The target was a non-specific protein-tyrosine kinase from Veronia pacifica, possibly just one domain of it.

Target sequence: MFHLGVLPKITGPTFTNRPIDHTLFSREDDVGFISAIRTIAAKLECHLTAHRRKVIAVTSARPSEGKSTTAMTLAQSLSESEKTLLIDADLRMSTLGMRFGLRHQAPGLTEVLLSERSDDELIQPTLKPNLDLLPAGRLSEMPSSLITSTAFTHLINVLQRRYDKIVIDTPPLHSVNDSLHLGKLAGGLLLVNKAGSKGPQILPEVIDCLKHHDIGIDGIVINQLSNSPEMESTYNNDLPLMAG

Starting binder sequence: SKEEEKLIEEILKEGDVTIEIEKNKDGTYTIWVLLLNEKDPEKILKIKELMEKLSEVLEKRRKKEQQ

Predicted structure:
Amino acid sequence: MFHLGVLPKITGPTFTNRPIDHTLFSREDDVGFISAIRTIAAKLECHLTAHRRKVIAVTSARPSEGKSTTAMTLAQSLSESEKTLLIDADLRMSTLGMRFGLRHQAPGLTEVLLSERSDDELIQPTLKPNLDLLPAGRLSEMPSSLITSTAFTHLINVLQRRYDKIVIDTPPLHSVNDSLHLGKLAGGLLLVNKAGSKGPQILPEVIDCLKHHDIGIDGIVINQLSNSPEMESTYNNDLPLMAG
Amino acid sequence: SKEEEKLIEEILKEGDVTIEIEKNKDGTYTIWVLLLNEKDPEKILKIKELMEKLSEVLEKRRKKEQQ
């Protein structure tokens, strides 16, 4: 008989001063290696610099397209030469804090946007000296209203003075309104998509919609894992988005 | 292989395209493609189809190497 009596779960906000362990980035369940992403990151860096932009808004047409892994990988690669901030703005399905070794729902973006804490308090250094993380914070009842808020826009504008690049892991696109706000905020969107999906081809419709509304598309990142012939067997939870 | 090279060339012909293929720790492969400034859905769909074919070729190579 084995007893797993560990310390009680901490229920309040917790801060950590320790650098976050970036080795979680290279775990075997992550897509791709850092070296593959370095080439992609260099191309994106040149693109953004040529347009005098610092913000990369990473999104996808659907959940489970590799968006968060791509955002994390990109931010780590950029940090090798530039001071980089990674923001977890997927406030409904946040994963980046825990992937960097923070406790569940460590305070972050939500608390900053609700004016409960300052960004200086909650931005976490990582083991990469040029990479910092702002985790999502506690789950929000209305995540779309936070990421489309003037508070979020103001925060990003302020942070652009402190960092050379800001990578934002945004929720999958829910609406034209979300796309307009994120595109204006960043000056363009980076779309992440899996190549092997056999479902309806939503990406062309999303691209046409973005073009119709003059929302910039910085690029499209497509990934494919060689032994994923049963993409549908992962039982991705494509929950319909509900009005709040 | 020549099939792999042909598929990679077809992907590269579609424009400002970057392709990276990495071997993962478990012996599988990950294919990454970046399309900069691309807004043509037909090209995107074509690239996705080519990537699926390339993935199948790489999977056949992996199974051969496990012999």

All structures and binding effects here were model predictions, and experiments might show otherwise.

## Mutant 1: positions 23 and 62

With methionine in place of Lys23 and threonine in place of Arg62, the binder was predicted to bind worse than the starting design, which remained the running best. Met23 found target Ile10, while Thr62 gave up a faint contact with target Asn227. The binder also moved, losing a backbone hydrogen bond from its Tyr29 to target Ser226, which may have outweighed the new hydrophobic contact.

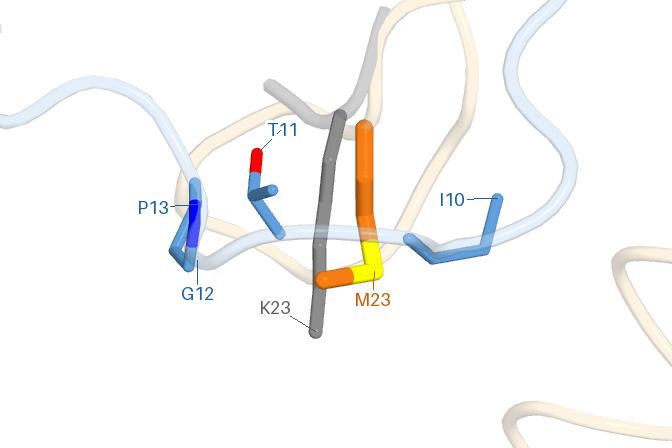
Methionine in place of Lys23 near target Ile10, with the old binder overlaid on the new pose; old side chains are gray, new ones orange and target residues blue. In every panel, a dashed line is a polar contact in that particular model; the text follows the consensus of the predictions, so the two can differ.

## Mutant 2: positions 23 and 51

Valine in place of Lys23 and leucine in place of Met51 were together expected to hurt. Neither residue at 23 held on to the target. Met51, on the binder's second helix, had lain against target Ala195, Ile222 and Asn223, and the shorter leucine missed Asn223. The Tyr29 backbone bond went again, and a new salt bridge from binder Asp16 to target Lys43 apparently did not compensate.

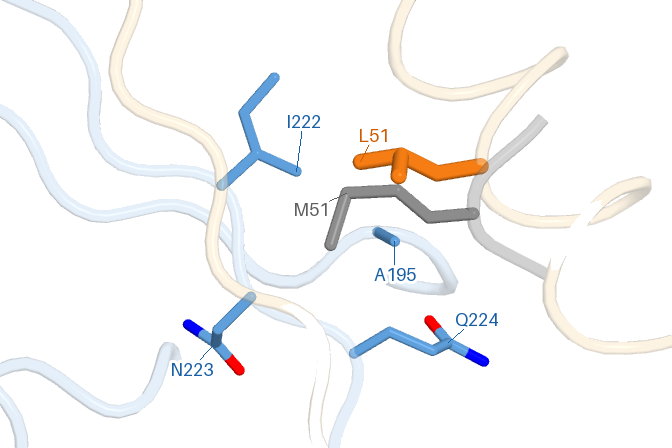
Leucine in place of Met51, beside target Ala195, Ile222 and Asn223.

## Mutant 3: positions 20 and 62

Phenylalanine in place of Glu20, with proline in place of Arg62, was predicted to bind far worse. The mutant could not be placed reliably, so any explanation was inference. Phenylalanine could not supply the hydrogen bond that Glu20 had made from the binder's first strand to target Thr39, and proline may have disturbed the second helix.

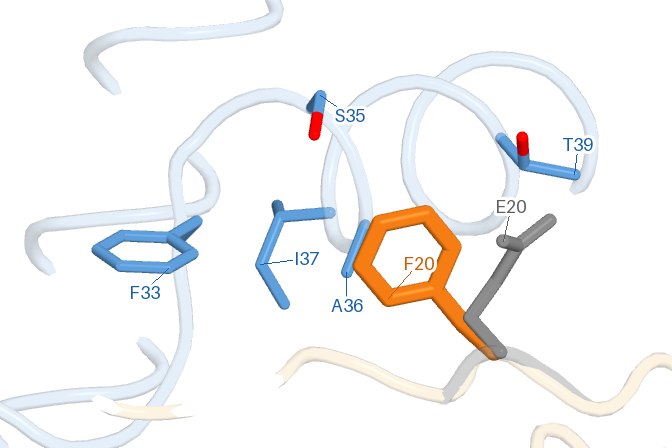
Phenylalanine in place of Glu20, overlaid on the earlier pose near target Ala36 and Thr39.

## Mutant 4: positions 20 and 22

The modelled interface deteriorated with methionine in place of Glu20 and asparagine in place of Glu22. Met20 rested against target Ala36 and Ile40 but made no bond to Thr39, while Asn22 kept target Phe33 and lost Ala36. Hydrophobic contact seemed a poor exchange for the hydrogen bond, although either mutation could have contributed.

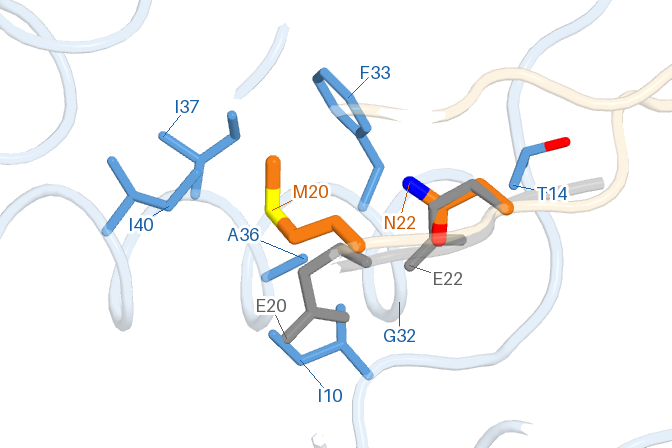
Methionine in place of Glu20 and asparagine in place of Glu22 near target Phe33, Ala36 and Ile40, with the old binder overlaid on the new pose.

## Mutant 5: positions 22 and 34

Arginine in place of Glu22 and phenylalanine in place of Leu34 gave a mutant predicted to bind worse. Arg22 left target Phe33 and Ala36 for Phe15 and a salt bridge with target Asp30. Phe34 kept target Ile40 and traded Leu44 for Leu190, Gly219 and Val221. The price of these gains may have been the accompanying shift, in which binder Glu20 lost its bond to target Thr39.

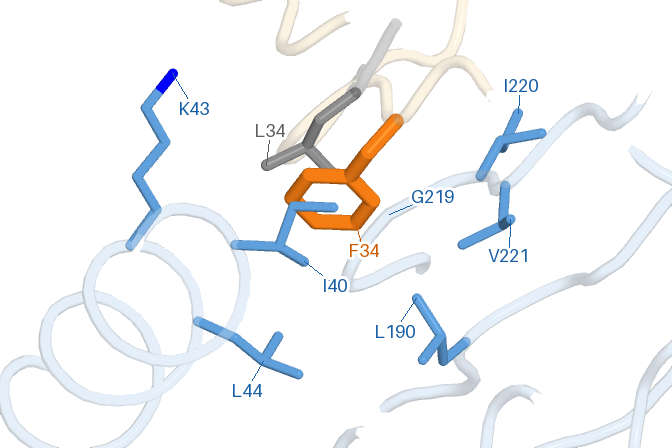
Phenylalanine in place of Leu34, among target Ile40, Leu44, Leu190 and Val221.

## Mutant 6: positions 22 and 29

Glutamine in place of Glu22 and phenylalanine in place of Tyr29 left predicted binding about the same, and neither was kept. Gln22 still met target Phe33, though not Ala36. Phe29 preserved the hydrogen bonds to target Ser226, understandably, since they came from the binder's backbone and needed no tyrosine hydroxyl.

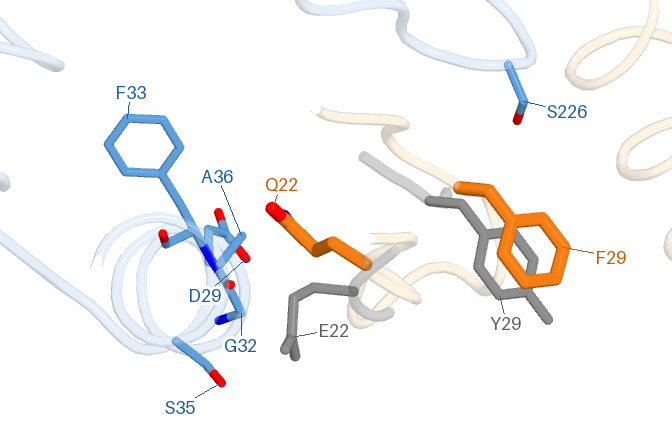
Glutamine in place of Glu22 and phenylalanine in place of Tyr29, with target Phe33, Ala36 and Ser226.

## Mutant 7: positions 59 and 62

Histidine in place of Glu59 and threonine in place of Arg62 were expected to make little difference and were not adopted. Both loosened the contact between the end of the binder's second helix and target Asn227, which therefore seemed dispensable. The tolerance of Thr62 here also pointed to Met23 as the likelier problem in mutant 1.

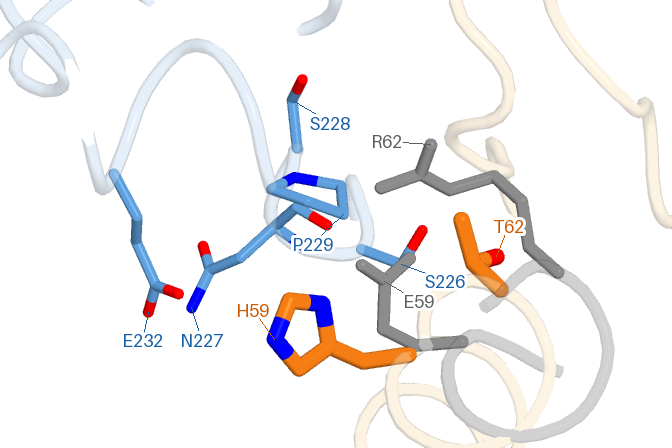
Histidine in place of Glu59 and threonine in place of Arg62, near target Asn227.

## Mutant 8: positions 16 and 44

With glutamate in place of Asp16 and leucine in place of Ile44, the modelled interface held level, and the running best stood. Loop position 16 made no lasting contact either way. Leu44 exchanged target Ile207 and Ile220 for Leu203, Pro204 and Ile222, apparently one hydrophobic fit for an equivalent one.

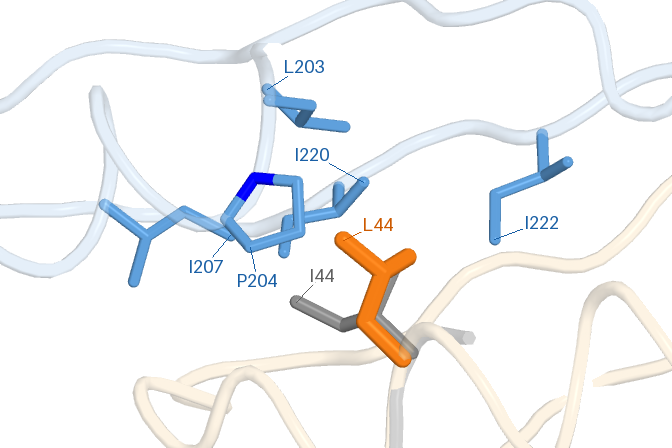
Leucine in place of Ile44, facing target Leu203, Pro204, Ile207, Ile220 and Ile222.

## Mutant 9: positions 22 and 55

Alanine in place of Glu22 and arginine in place of Ser55 were predicted to be roughly neutral and were set aside. Ala22 only grazed the surface around target Phe33, while the long Arg55 kept target Gln224 and added Ser226. Either these changes offset each other or neither mattered much in this design.

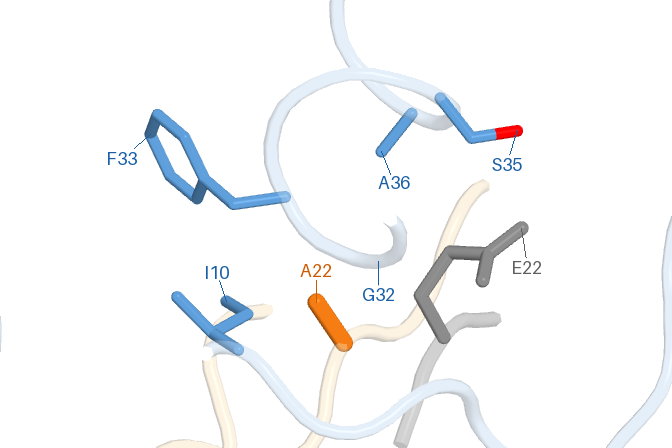
Alanine in place of Glu22, near target Ile10, Gly32 and Phe33.

## Mutant 10: positions 29 and 35

Leucine in place of Tyr29 and glutamate in place of Leu35 were expected to hurt badly. No dependable complex emerged. Both positions lay on the binder's second strand, which paired with the target backbone, and Leu35 had also nestled against target Ile220 and Ile222. Placing a charge against those isoleucines was a plausible cause, though Leu29 could not be cleared.

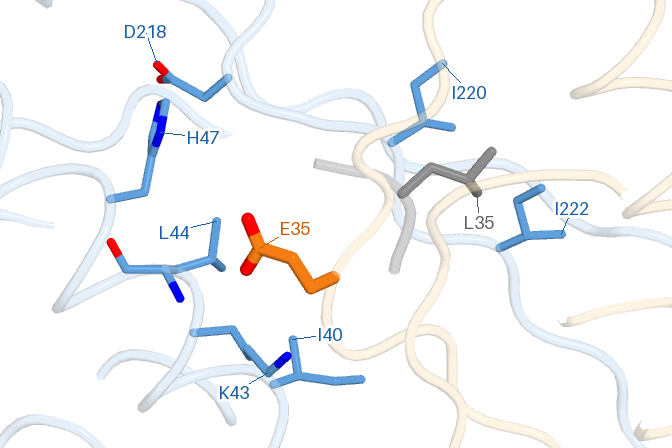
Glutamate in place of Leu35, overlaid on the earlier pose near target Ile220 and Ile222.

## Mutant 11: positions 41 and 51

Valine in place of Pro41, with aspartate in place of Met51, was predicted to bind far worse. The binder's position became uncertain. Pro41 had touched target Pro204 and Ile207, and Met51 had covered target Ala195 and Ile222. A short, charged aspartate would be costly to bury on that nonpolar patch, making it the likelier culprit.

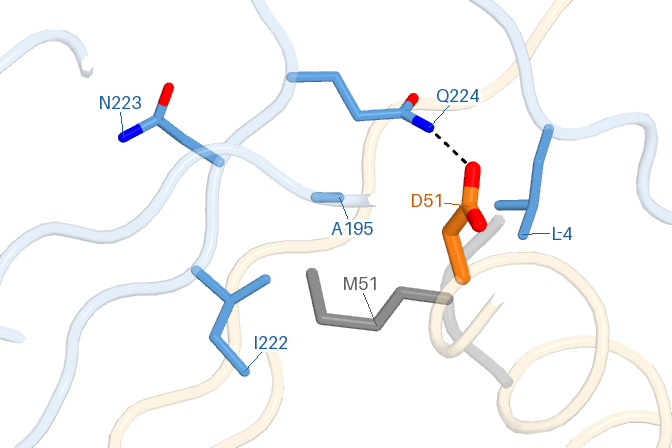
Aspartate in place of Met51, near target Ala195, Ile222 and Asn223.

## Mutant 12: positions 41 and 52

With lysine in place of Pro41 and methionine in place of Glu52, the modelled interface improved greatly, and this mutant became the running best. Lys41 kept target Pro204, lost Ile207 and formed a salt bridge with Asp208. Met52 retained target Ala195 and Gly196 and extended to Gln224 and Glu230. Charge pairing and a less polar cover for Ala195 could both have helped, and their shares could not be separated. The gain came even though the repositioned binder lost a hydrogen bond from its Lys39 to target Lys211.

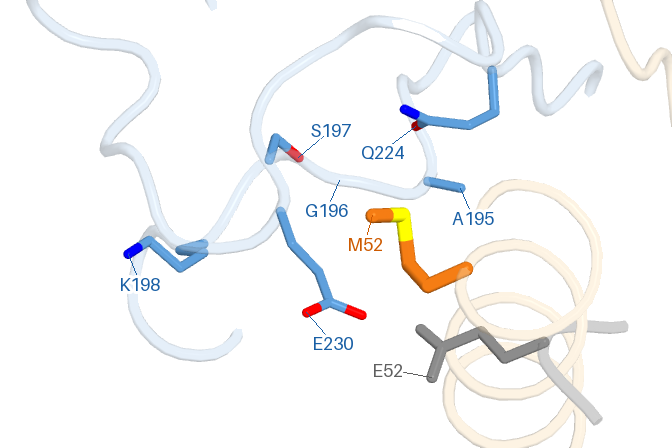
Methionine in place of Glu52, beside target Ala195, Gly196, Gln224 and Glu230.

## Mutant 13: positions 30 and 39

Aspartate in place of Thr30 and methionine in place of Lys39 were expected to help, and both joined the running best. Thr30 had only brushed the target, whereas Asp30 leaned on its Leu225 and hydrogen-bonded to the backbone of Ser226. In the binder's loop, Met39 left target Lys211 and lay along Ile217, Gly219 and Ile220, plausibly replacing a like-charge encounter with hydrophobic contact. The first strand also resettled, bringing binder Thr18 onto target Thr39 and Ile40.

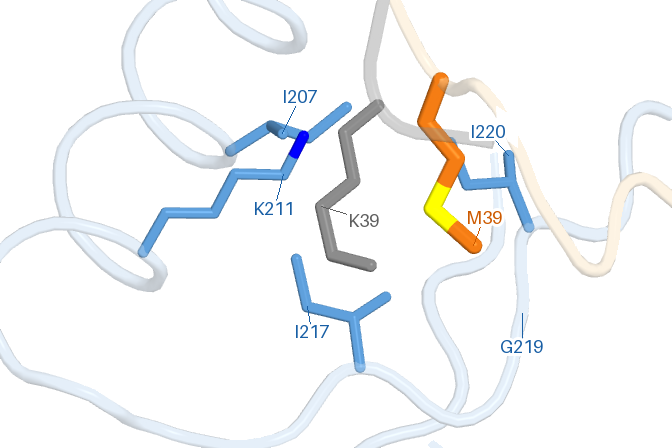
Methionine in place of Lys39, near target Lys211, Ile217, Gly219 and Ile220.

## Mutant 14: positions 21 and 28

Valine in place of Ile21 and isoleucine in place of Thr28 were predicted to bind worse than the running best, now mutant 13. Valine, one carbon shorter, no longer reached target Phe25, while Ile28 met target Ser226 as threonine had. Binder Glu22 also lost a hydrogen bond to the backbone of target Ile37, so a loosened first strand may explain the decline.

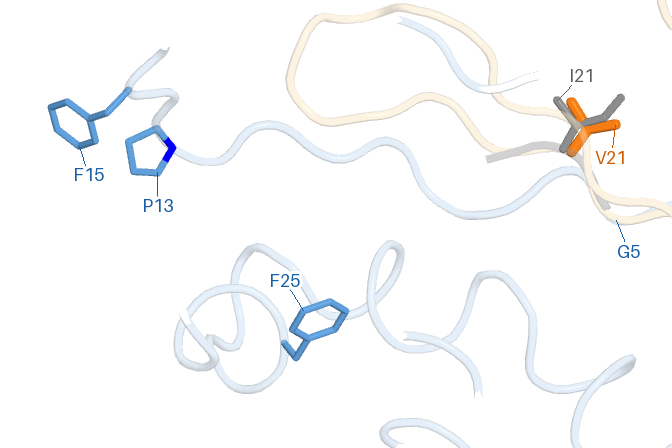
Valine in place of Ile21, near target Phe15 and Phe25.

## Mutant 15: positions 28 and 36

Tyrosine in place of Thr28 and glycine in place of Leu36 had little predicted effect on binding and were not retained. Tyr28 spread from target Ser226 onto Gln224 and Leu225, and loop position 36 stayed marginal. The binder adopted a different pose, however, so these contacts were a weak guide to either mutation's worth.

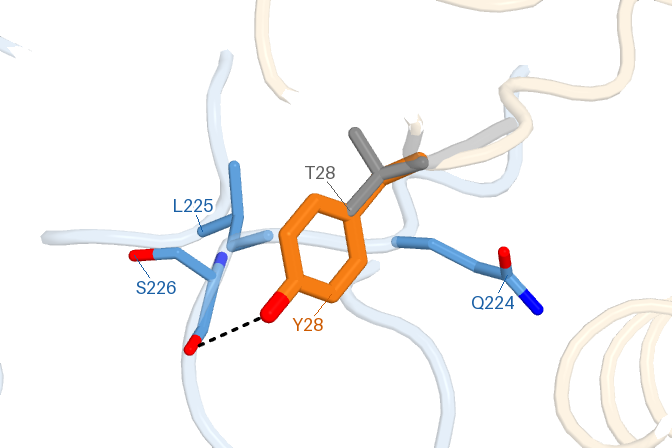
Tyrosine in place of Thr28 beside target Gln224, Leu225 and Ser226, with the old binder overlaid on the new pose.

## Mutant 16: positions 45 and 51

Histidine in place of Leu45 and proline in place of Met51 were expected to hurt severely. The prediction gave no trustworthy arrangement. Leu45 had no regular target partner in the running best, so suspicion fell on Pro51, which would remove methionine's reach to target Ala195, Ile222 and Asn223 and probably kink the helix.

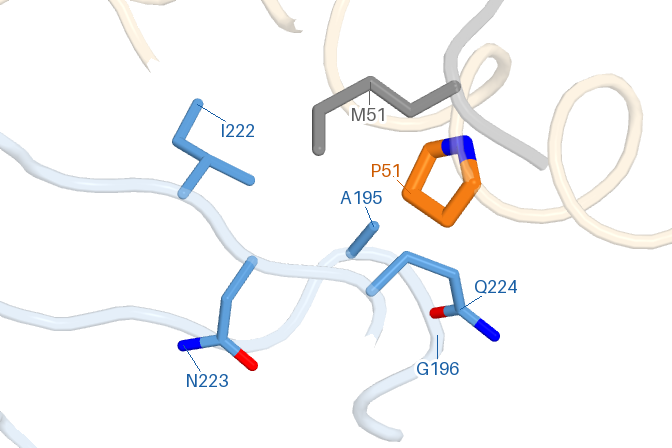
Proline in place of Met51, overlaid on the earlier pose near target Ala195, Ile222 and Asn223.

## Mutant 17: positions 48 and 51

The modelled interface deteriorated sharply with tyrosine in place of Lys48 and isoleucine in place of Met51. Tyr48 kept the hydrogen bond to target Asn193 and touched more of the neighboring loop, but lost the bond to Ser197. Ile51 held only target Ile222. Binder Ile47 and Met52 also lost contacts, suggesting that the ring, the branched side chain or both had unseated the helix.

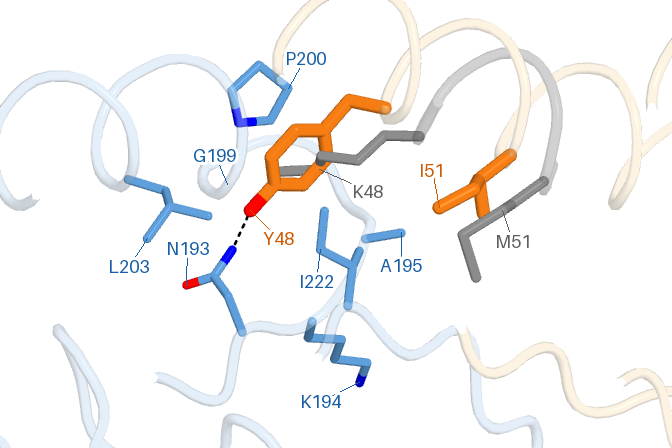
Tyrosine in place of Lys48 and isoleucine in place of Met51, near target Asn193, Ala195 and Ile222.

## Mutant 18: positions 20 and 30

Tyrosine in place of Glu20 and tryptophan in place of Asp30 were predicted to bind far worse. In the running best, Glu20 had hydrogen-bonded to the Thr39 side chain and the backbone of target Arg38, Thr39 and Ile40, much as a carboxylate caps the start of a helix. Tyr20 only rested against target Phe33, Ala36 and Ile40. Trp30 covered target Asn223 to Leu225 but lost the bond to Ser226. Aromatic bulk apparently could not replace these polar anchors.

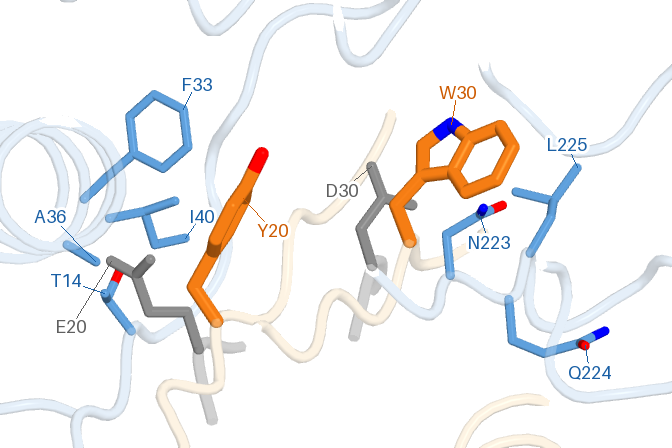
Tyrosine in place of Glu20 and tryptophan in place of Asp30, near target Phe33, Ala36, Ile40 and Asn223 to Leu225.

## The design and its target

The best design overall was mutant 13, which carried Asp30, Met39, Lys41 and Met52 and was predicted to bind far better than the start.

Final sequence: SKEEEKLIEEILKEGDVTIEIEKNKDGTYDIWVLLLNEMDKEKILKIKELMMKLSEVLEKRRKKEQQ

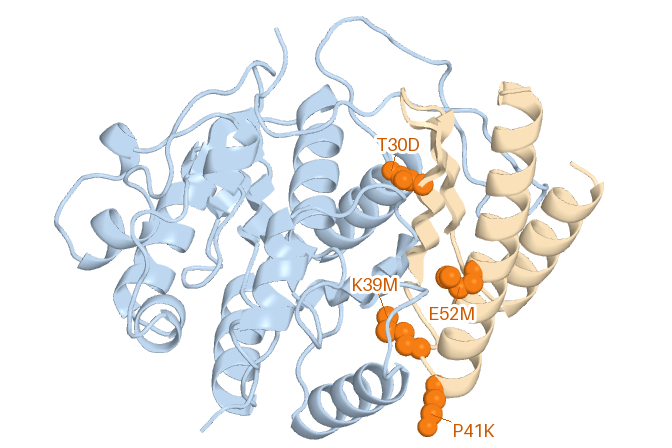
The final complex, with the target pale blue, the binder pale orange and the mutated side chains as orange spheres.

The predictions favored a binder whose second strand paired, through the backbones of Ile31, Val33 and Leu35, with target Gln224, Ile222 and Ile220. Hydrophobic side chains accompanied this pairing: binder Trp32 against target Ile37 and Val221, Leu34 against Ile40 and Leu44, and Leu35 and Met39 against Ile220.

On the second helix, they favored long, flexible side chains, with Met51 and Met52 over target Ala195 and Lys48 bonding to target Asn193 and Ser197. Binder Lys41 stayed against target Pro204, though its salt bridge did not persist in the final design. Elsewhere they favored carboxylates at binder positions 20 and 30 to bond with the target backbone, and isoleucine at 21 to reach target Phe25.

Since mutations always came in pairs, the warnings were inferences, but every mutant that replaced Glu20 or Met51 was predicted to bind worse. The predictions also argued against charges facing target Ile220 and Ile222, proline within the second helix, and larger side chains that gained surface at the expense of hydrogen bonds.